Q: The target is an ABC-2 type transport system ATP-binding protein: MTPTVSASGLSLHYGRTRALDDVSLRLTPGVTGLLGPNGAGKTTLLRVLATAVPADRGAFTVLGHDPGTSRGRQEVRRRLGYLPQTPGFHPDFTAFEFVDYVAILKEHADRRERHREVRRVLEEAGLGDVRGRRVKKLSGGMRQRVALAAALVGDPGFLVLDEPTVGLDPEQRMRFRELIAEAGEGRTVLLSTHQTEDVAMLCHRVIVMAAGTVRFDGTPAELTARAAGRVWSSAEKDPGAKAGWRTGTGSFRNVGDPPAGAEPAEPTLEDGYLLVLDGAGPAGATGSEVAA

The starting design is a 79-residue minibinder: MTKEEVREFIKKQLPKNSQFVDGSSGLLKRSDEESERKVNEAIEETVEESKEGESSAKIFKRFYRKLLDVVEELLKKDQ

Computed backbone of the complex, before any changes:
């Protein structure tokens, strides 16, 4: 299968900080999660792929177009929708006016067709009955849905979503995940998150980043499998565990190298993620073995 | 806002500085001199028409309408 996005050797520095250090990835249709701690380079990578900032080195294509040229960048942008981490709303604009502004910037100049498109994406985001309301009067969850609607203008084939569920309460998060899943049908979606639940609920692939590099690339099941045989319960804090915490039942859950006779526990996605971050993860390209 | 503050506020709303409009397929994918000149003219017209104490929302809506005119004009040339 030809990937929607193919990126190789992406590097970017901010002063002495290597925000991206030789990042390569391939994205196919469906939802891919970019998981990692804050400062791992996730937002920087999304901005590069959204053509918001250029990388210092490396190249990528989107649907066969190379944004390294002016013409290729235009073609990528026609096929791209972008939800940034902090959407820039003008608070006195209505939801309709904001999405309409984005549609104008996406070159939807015919008023009748543009307004039809704006209404369509607002309906898809569940905002049809509040499209005339000022953004400042919307809940945080509604404002996030306005931002998603704006990203969907023009029916793009590639969606880039930066921390799309952050700041939402549990019900708003669940509803927004449903919208992301629906919006991702027939598209390629790359979303960043620091929450393993977003990956578990939405993603068919996960890429773990730390310190500007890719540390894992595979399925959520494969990430979970990294913790097979590496999780156990104990009544007391186990000083030999690489990570451990008290659960709501009062026992401890431990990740690492279990002692003899340990009470095994079923691994979760988070357990695998913690092992990859601890540096017990793959040397080099281990995660890429599963791209087939 | 002073006229200089208005100018800087508007420039921050353009795709290079706006978190929503980067990656759009719109006006700013053009980097020819005519497109830049027309956008700059819309900025300066908005600055000149602004009044001290005017809300940033009104100022930006004025710019937004001028920008729409620029986009419509440029797209007619592509035909």
């Amino acid at each position: 299968m030809t990937p929607t996005v193919s990126a190789s050797g992406l590097s970017l520095h901010y002063g002495r900080t290597r925000a991206l250090d030789d990042v390569s990835l391939r994205l196919t249709p469906g939802v891919t999660g970019l998981l990692g701690p804050n400062g791992a380079g996730k937002t920087t990578l999304l901005r590069v792929l959204a053509t918001a900032v250029p990388a210092d080195r490396g190249a990528f294509t989107v649907l066969g177009h190379d944004p390294g040229t002016s013409r290729g960048r235009q073609e990528v942008r026609r096929r791209l929708g972008y939800l940034p981490q902090t959407p820039g709303f003008h608070p006195d604009f209505t939801a309709f006016e904001f999405v309409d502004y984005v549609a104008i910037l996406k070159e939807h100049a015919d008023r009748r067709e543009r307004h039809r498109e704006v209404r369509r994406v607002l309906e898809e985001a569940g905002l049809g009955d509040v499209r005339g309301r000022r953004v400042k009067k919307l809940s945080g969850g509604m404002r996030q849905r306005v931002a998603l609607a704006a990203a969907l203008v023009g029916d793009p084939g590639f969606l880039v979503l930066d921390e799309p569920t952050v700041g939402l309460d549990p019900e708003q998060r669940m509803r927004f995940r449903e919208l992301i899943a629906e919006a991702g049908e027939g598209r390629t979606v790359l979303l960043s998150t620091h929450q393993t639940e977003d990956v578990a609920m939405l993603c068919h692939r996960v890429i773990v980043m730390a310190a500007g590099t890719v540390r894992f690339d595979g399925t959520p099941a494969e990430l979970t499998a990294r913790a097979a045989g590496r999780v156990w319960s104990s009544a007391e804090k186990d000083p030999g565990a690489k990570a451990g915490w008290r659960t709501g039942t009062g026992s401890f859950r431990n990740v690492g190298d279990p002692p003899a006779g340990a009470e095994p526990a079923e691994p979760t996605l988070e357990d695998g993620y913690l092992l990859v971050l601890d540096g017990a993860g793959p040397a080099g390209a281990t995660g890429s073995e599963v791209a087939a | 806002m002073t006229k200089e503050e208005v100018r800087e506020f508007i420039k921050k709303q353009l795709p290079k500085n706006s978190q929503f409009v980067d990656g759009s397929s719109g006006l700013l994918k053009r980097s020819d001199e005519e497109s830049e000149r027309k956008v700059n003219e819309a900025i300066e017209e908005t600055v000149e028409e602004s009044k001290e104490g005017e809300s940033s929302a009104k100022i930006f809506k004025r710019f937004y309408r001028k920008l729409l005119d620029v986009v419509e004009e440029l797209l007619k040339k592509d035909q």

Where do they meet?

A: The binder's first helix lies against the target loop running from Pro84 to His90. Its third helix covers target Phe93 and the helix bearing Glu97, Tyr101, Ile104 and Leu105, while a binder loop reaches target Ala52, Gln74 and Glu107. All structures and binding changes here are computed, not measured in a laboratory.

Q: With that design as the reference, what does p.Ser25Thr do?

A: Ser25, in the binder loop, grazes target Arg77. The substitution is predicted to be harmless but no help, so the reference stays. Thr25 has no lasting contact, suggesting that its extra methyl group finds nothing to rest on.

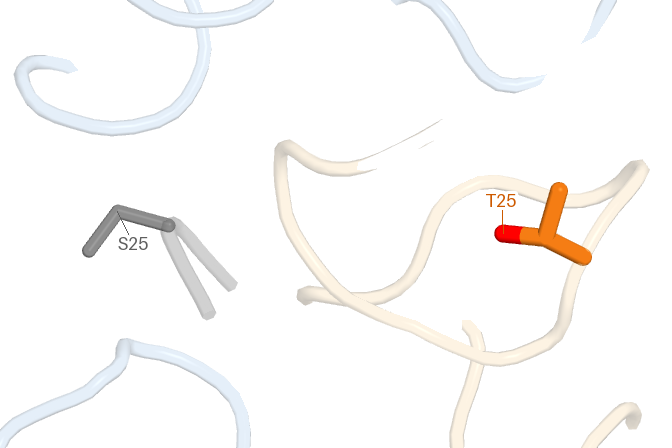
The p.Ser25Thr site, with the old side chain in gray overlaid on the new in orange; target residues, otherwise blue, are too distant to appear. Dashes in these pictures mark polar contacts in a single prediction; the discussion ignores those that don't recur across predictions.

Q: What about p.Phe20Ile/p.Ser56Thr/p.Leu67Arg?

A: Phe20, in the first helix, rests against target Pro87, Gly88 and Phe98. In the third helix, Ser56 hydrogen-bonds to target His90 and Leu67 meets target Leu105. The predicted effect is negative, and the reference stands. No reliable binding arrangement emerges. Losing an aromatic ring or placing a charge beside leucine could be responsible, but the substitutions cannot be separated.

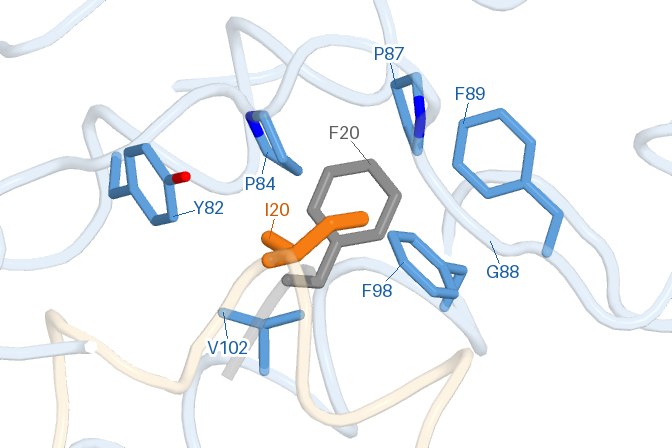
The p.Phe20Ile site, with target residues including Pro87, Gly88 and Phe98.

Q: And p.Phe20Met/p.Lys61Ala?

A: Besides Phe20, this replaces third-helix Lys61, which lies on target Phe93 and forms a salt bridge with target Glu97. The pair is predicted to weaken binding and is dropped. The binder's placement is again uncertain; the missing ring, the missing charge pair or both may matter.

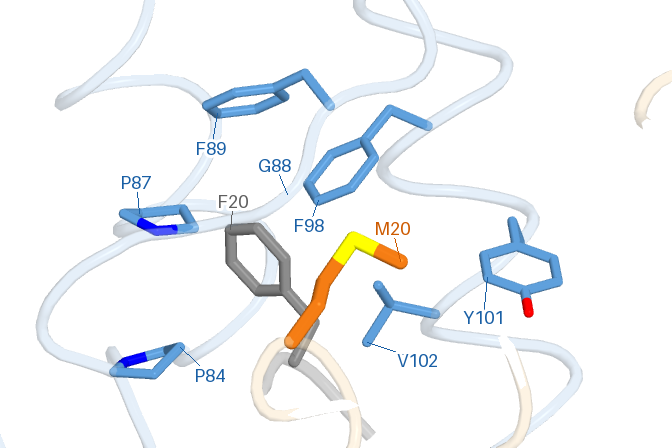
The p.Phe20Met site, with target Pro87, Phe98 and Val102 among its neighbors.

Q: How does p.Gln19Lys/p.Gly26Lys fare?

A: First-helix Gln19 touches target Pro84 and Thr86, hydrogen-bonding to the latter's backbone, while Gly26 in the binder loop has no steady partner. Predicted binding is essentially unchanged, and the reference remains. Lys19 only brushes those residues, Lys26 skims target Arg77, and binder Leu68 gains contact with target Arg114. Small losses and gains may cancel.

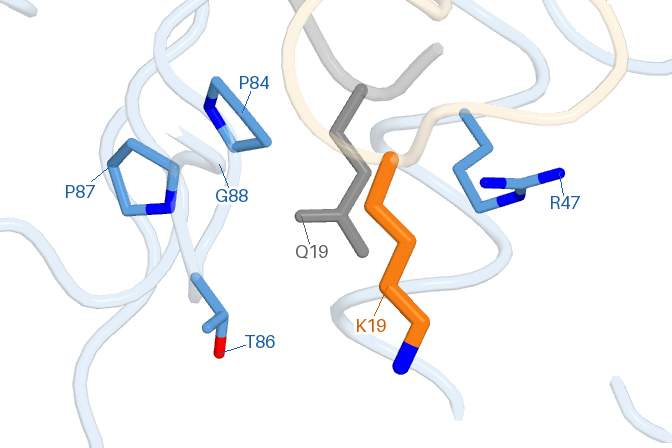
The p.Gln19Lys site, near target Arg47, Pro84 and Thr86.

Q: What happens with p.Asp22Tyr/p.Ser31Asp?

A: Both sit in the binder loop, Asp22 against target Ala52 and Ser31 just reaching target Ser70. This step is predicted to strengthen binding and becomes the reference. Tyr22 lightly touches target Pro84, and Asp31 forms a salt bridge with target Arg73. That charge pair is a plausible reason, though neither substitution is tested alone.

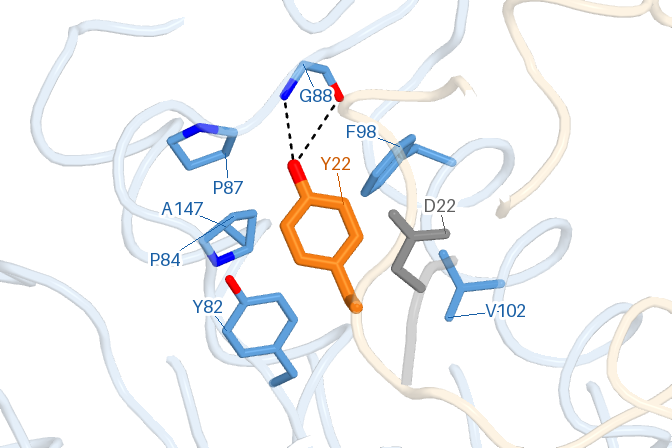
An overlay of p.Asp22Tyr, with target residues including Tyr82, Pro84 and Phe98.

Q: What does p.Gln13Arg do on that background?

A: First-helix Gln13 makes a backbone hydrogen bond with target Tyr101. The predicted effect is neutral, so the substitution is not kept. Arg13 leans on target His90, while binder Leu28 loses target Leu105, perhaps an even trade.

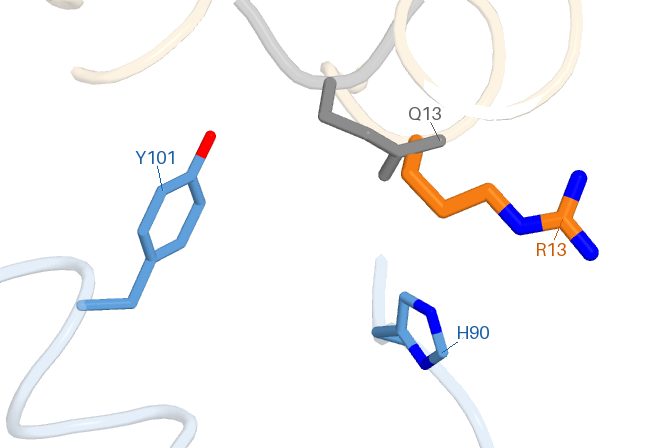
The p.Gln13Arg site, with target His90 and Tyr101.

Q: And p.Leu27Val?

A: Leu27, in the binder loop, makes glancing contact with target Leu105. Predicted binding hardly moves, and the reference holds. Val27 keeps that light touch, although binder Leu28 again loses target Leu105. So marginal a contact probably tolerates a shorter side chain.

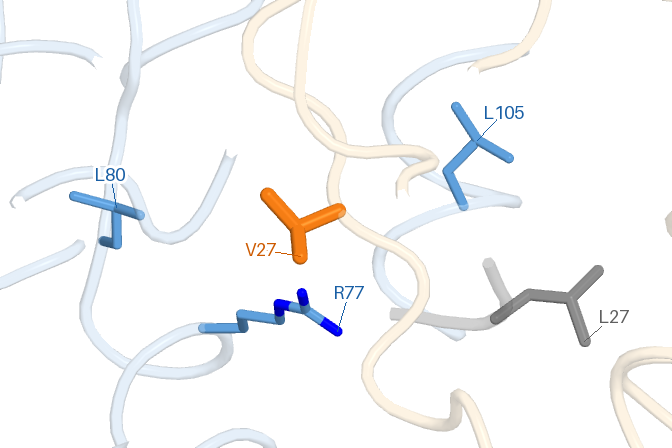
An overlay of p.Leu27Val, with target Arg77, Leu80 and Leu105.

Q: What comes of p.Gln19His/p.Asp31Ser?

A: In the reference, binder Gln19 only skims target Pro84 and Thr86, and Asp31 pairs with target Arg73. The step is predicted to be harmful and is set aside. The binder shifts, bringing His19 against target Tyr82 and Pro84, and Tyr22 against target Ala52, while Ser31 has no stable partner. This fits a useful salt bridge at position 31, but the histidine may share the blame.

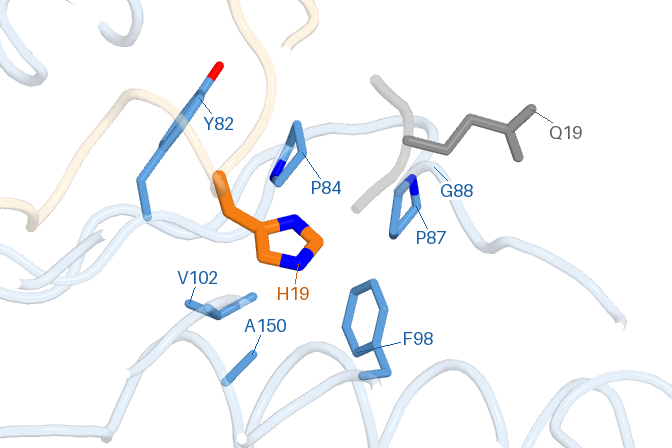
An overlay of p.Gln19His, with target residues including Tyr82 and Pro84.

Q: How about p.Val71His?

A: Val71, in the third helix, sits against target Glu107. The predicted effect is strongly negative, so valine stays. With no dependable placement of the binder, contacts cannot explain the result. A larger, polar ring may simply not fit where compact valine does.

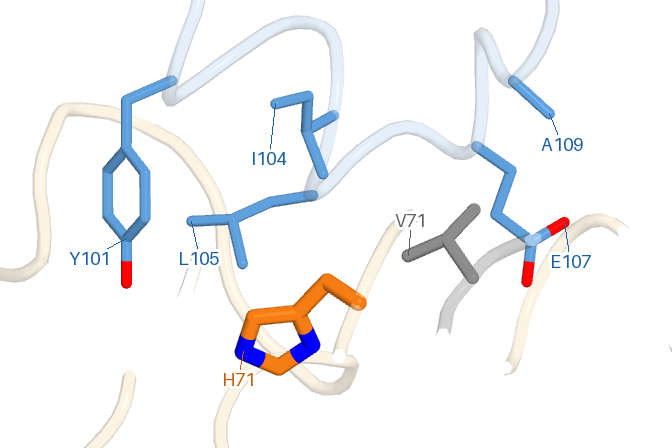
The p.Val71His site, with target residues including Ile104, Leu105 and Glu107.

Q: What does p.Lys29Gly do?

A: Lys29, in the binder loop, lies against target Arg77. Its replacement is predicted to strengthen binding greatly, giving a new reference. Gly29 only brushes target Gln74 and Arg77. The likely benefit is removing a positive charge beside arginine, or freeing the loop to bend into a closer fit.

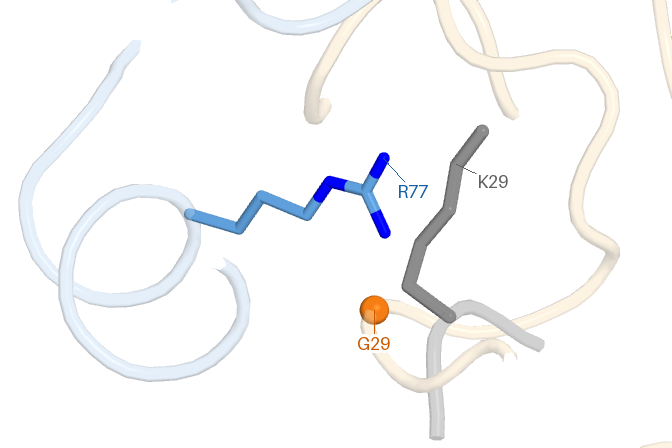
The p.Lys29Gly site, with target Arg77.

Q: And p.Leu14Val/p.Phe20Trp/p.Arg30Met?

A: First-helix Leu14 grazes target Tyr101 and Leu105. Phe20 now nestles among target Pro84, Pro87, Phe98, Val102, Ala147 and Ala150, its backbone hydrogen-bonded to that of target Tyr82. Binder loop residue Arg30 forms a salt bridge with target Glu107, touches target Gln74 and lies near the like-charged target Arg78.

The combination is predicted to be very harmful and is discarded. The binder shifts, Trp20 lies on target Leu105 instead, Val14 and Met30 lack steady contacts, and Tyr22 leaves target Arg77. Tryptophan may be too large for the pocket, though the lost salt bridge could also count.

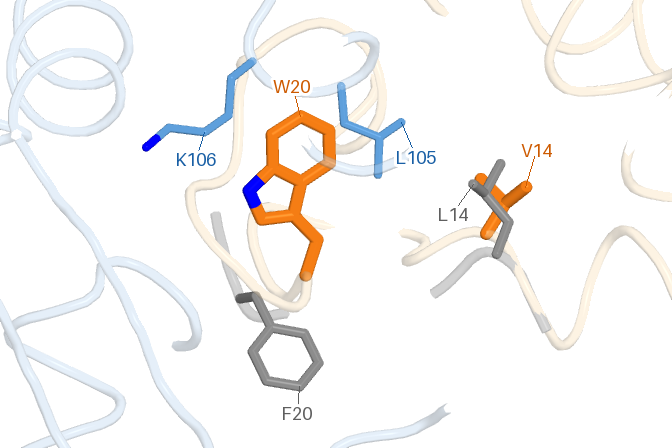
An overlay of p.Phe20Trp and p.Leu14Val, with target Leu105 and Lys106.

Q: What is the result of p.Gln13Arg/p.Tyr22Gly/p.Tyr64Ile?

A: Here Gln13 rests on target His90, and Tyr22 on target Arg77. Third-helix Tyr64 contacts target Asp100, Tyr101 and Ile104, hydrogen-bonding to the aspartate. The predicted effect is strongly positive, and all three enter the reference.

Arg13 skims target Gly88, Phe89 and His90, Gly22 makes backbone hydrogen bonds with target Thr51 and Arg77, and Ile64 sits against target Phe93 and Tyr101. Binder Asn17 also gains hydrogen bonds to target Tyr101 and the backbone of target Pro87 and Gly88. Smaller side chains may let the binder settle closer. Arg13 alone is neutral on an earlier reference, which points toward the other two without separating them.

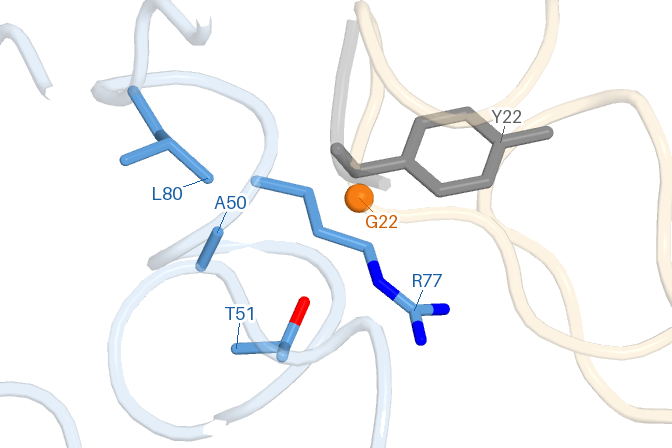
The p.Tyr22Gly site, with target Ala50, Thr51, Arg77 and Leu80.

Q: How does p.Gly23Leu/p.Leu67Gln/p.Leu75Phe compare?

A: All three old residues make light contacts: loop Gly23 with target Ala52 and Arg77, Leu67 with target Tyr101, Ile104 and Leu105, and third-helix Leu75 with target Glu107 and Ala109. Binding is predicted to weaken sharply, so the reference is retained.

Gln67 hydrogen-bonds to target Tyr101, but Leu23 and Phe75 find no lasting partners. The binder moves, setting its Pro15 on target Leu105 and its Val21 on target Ala150 and Ala151, while its Lys16 and Asn17 lose their hold on the target's Pro87–Gly88 stretch. A stiffer loop or a polar group in a hydrophobic patch might cause the move.

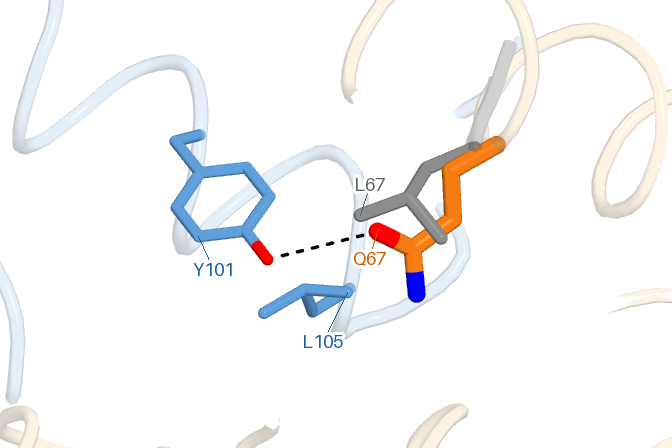
The p.Leu67Gln site, with target Tyr101 and Leu105.

Q: What about p.Leu14Ile/p.Glu72Arg?

A: Leu14 just reaches target Tyr101, and third-helix Glu72 grazes target Ala109. The pair is predicted to make little difference and is not carried forward. Ile14 has no steady contact, and Phe20 loses target Ala151. Arg72 hydrogen-bonds to the backbone of target Ala109 but approaches target Arg114, so repulsion may offset that bond.

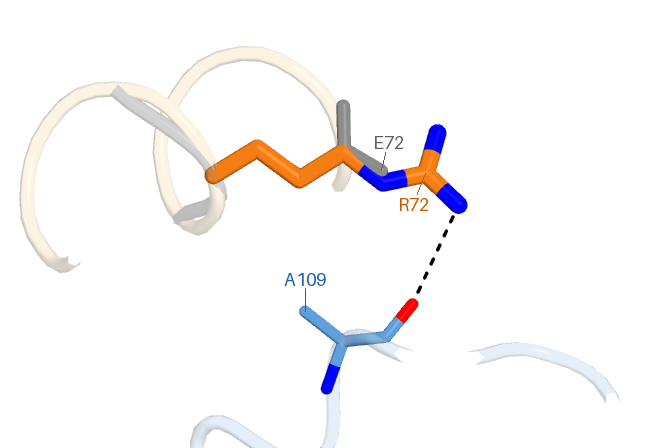
The p.Glu72Arg site, with target Ala109.

Q: Which design ranks highest overall?

A: The one carrying p.Gln13Arg/p.Asp22Gly/p.Lys29Gly/p.Ser31Asp/p.Tyr64Ile, which has a confidently modelled interface and is predicted to bind far better than the start: MTKEEVREFIKKRLPKNSQFVGGSSGLLGRDDEESERKVNEAIEETVEESKEGESSAKIFKRFIRKLLDVVEELLKKDQ

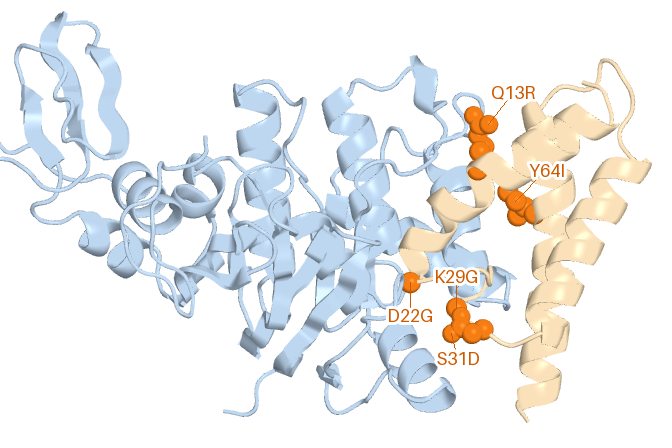
The whole complex, with the target pale blue, the binder pale orange and side chains that differ from the start as orange spheres.

Q: What does this target want from a binder?

A: The predictions favor phenylalanine at binder position 20, filling the hydrophobic pocket around target Phe98 and Val102, with Asn17 hydrogen-bonding to the neighboring target loop. In the binder loop, they favor glycine at 29 and probably 22, whose backbones bond to target Arg77. Complementary charges accompany these: Asp31 for target Arg73 and Arg77, and Arg30 for target Glu107. Along the third helix, they favor hydrophobic Phe60 and Ile64 against target Phe93 and Tyr101, and compact Val71, with Ser56 bonding to target His90 and Lys61 pairing with target Glu97.

They argue against histidine at binder position 71 and lysine at 29. Replacing Phe20, adding bulk at 23 and making 67 polar or charged also look unfavorable, though these appear only alongside other substitutions. Conservative changes at 25 and 27 are predicted to matter little.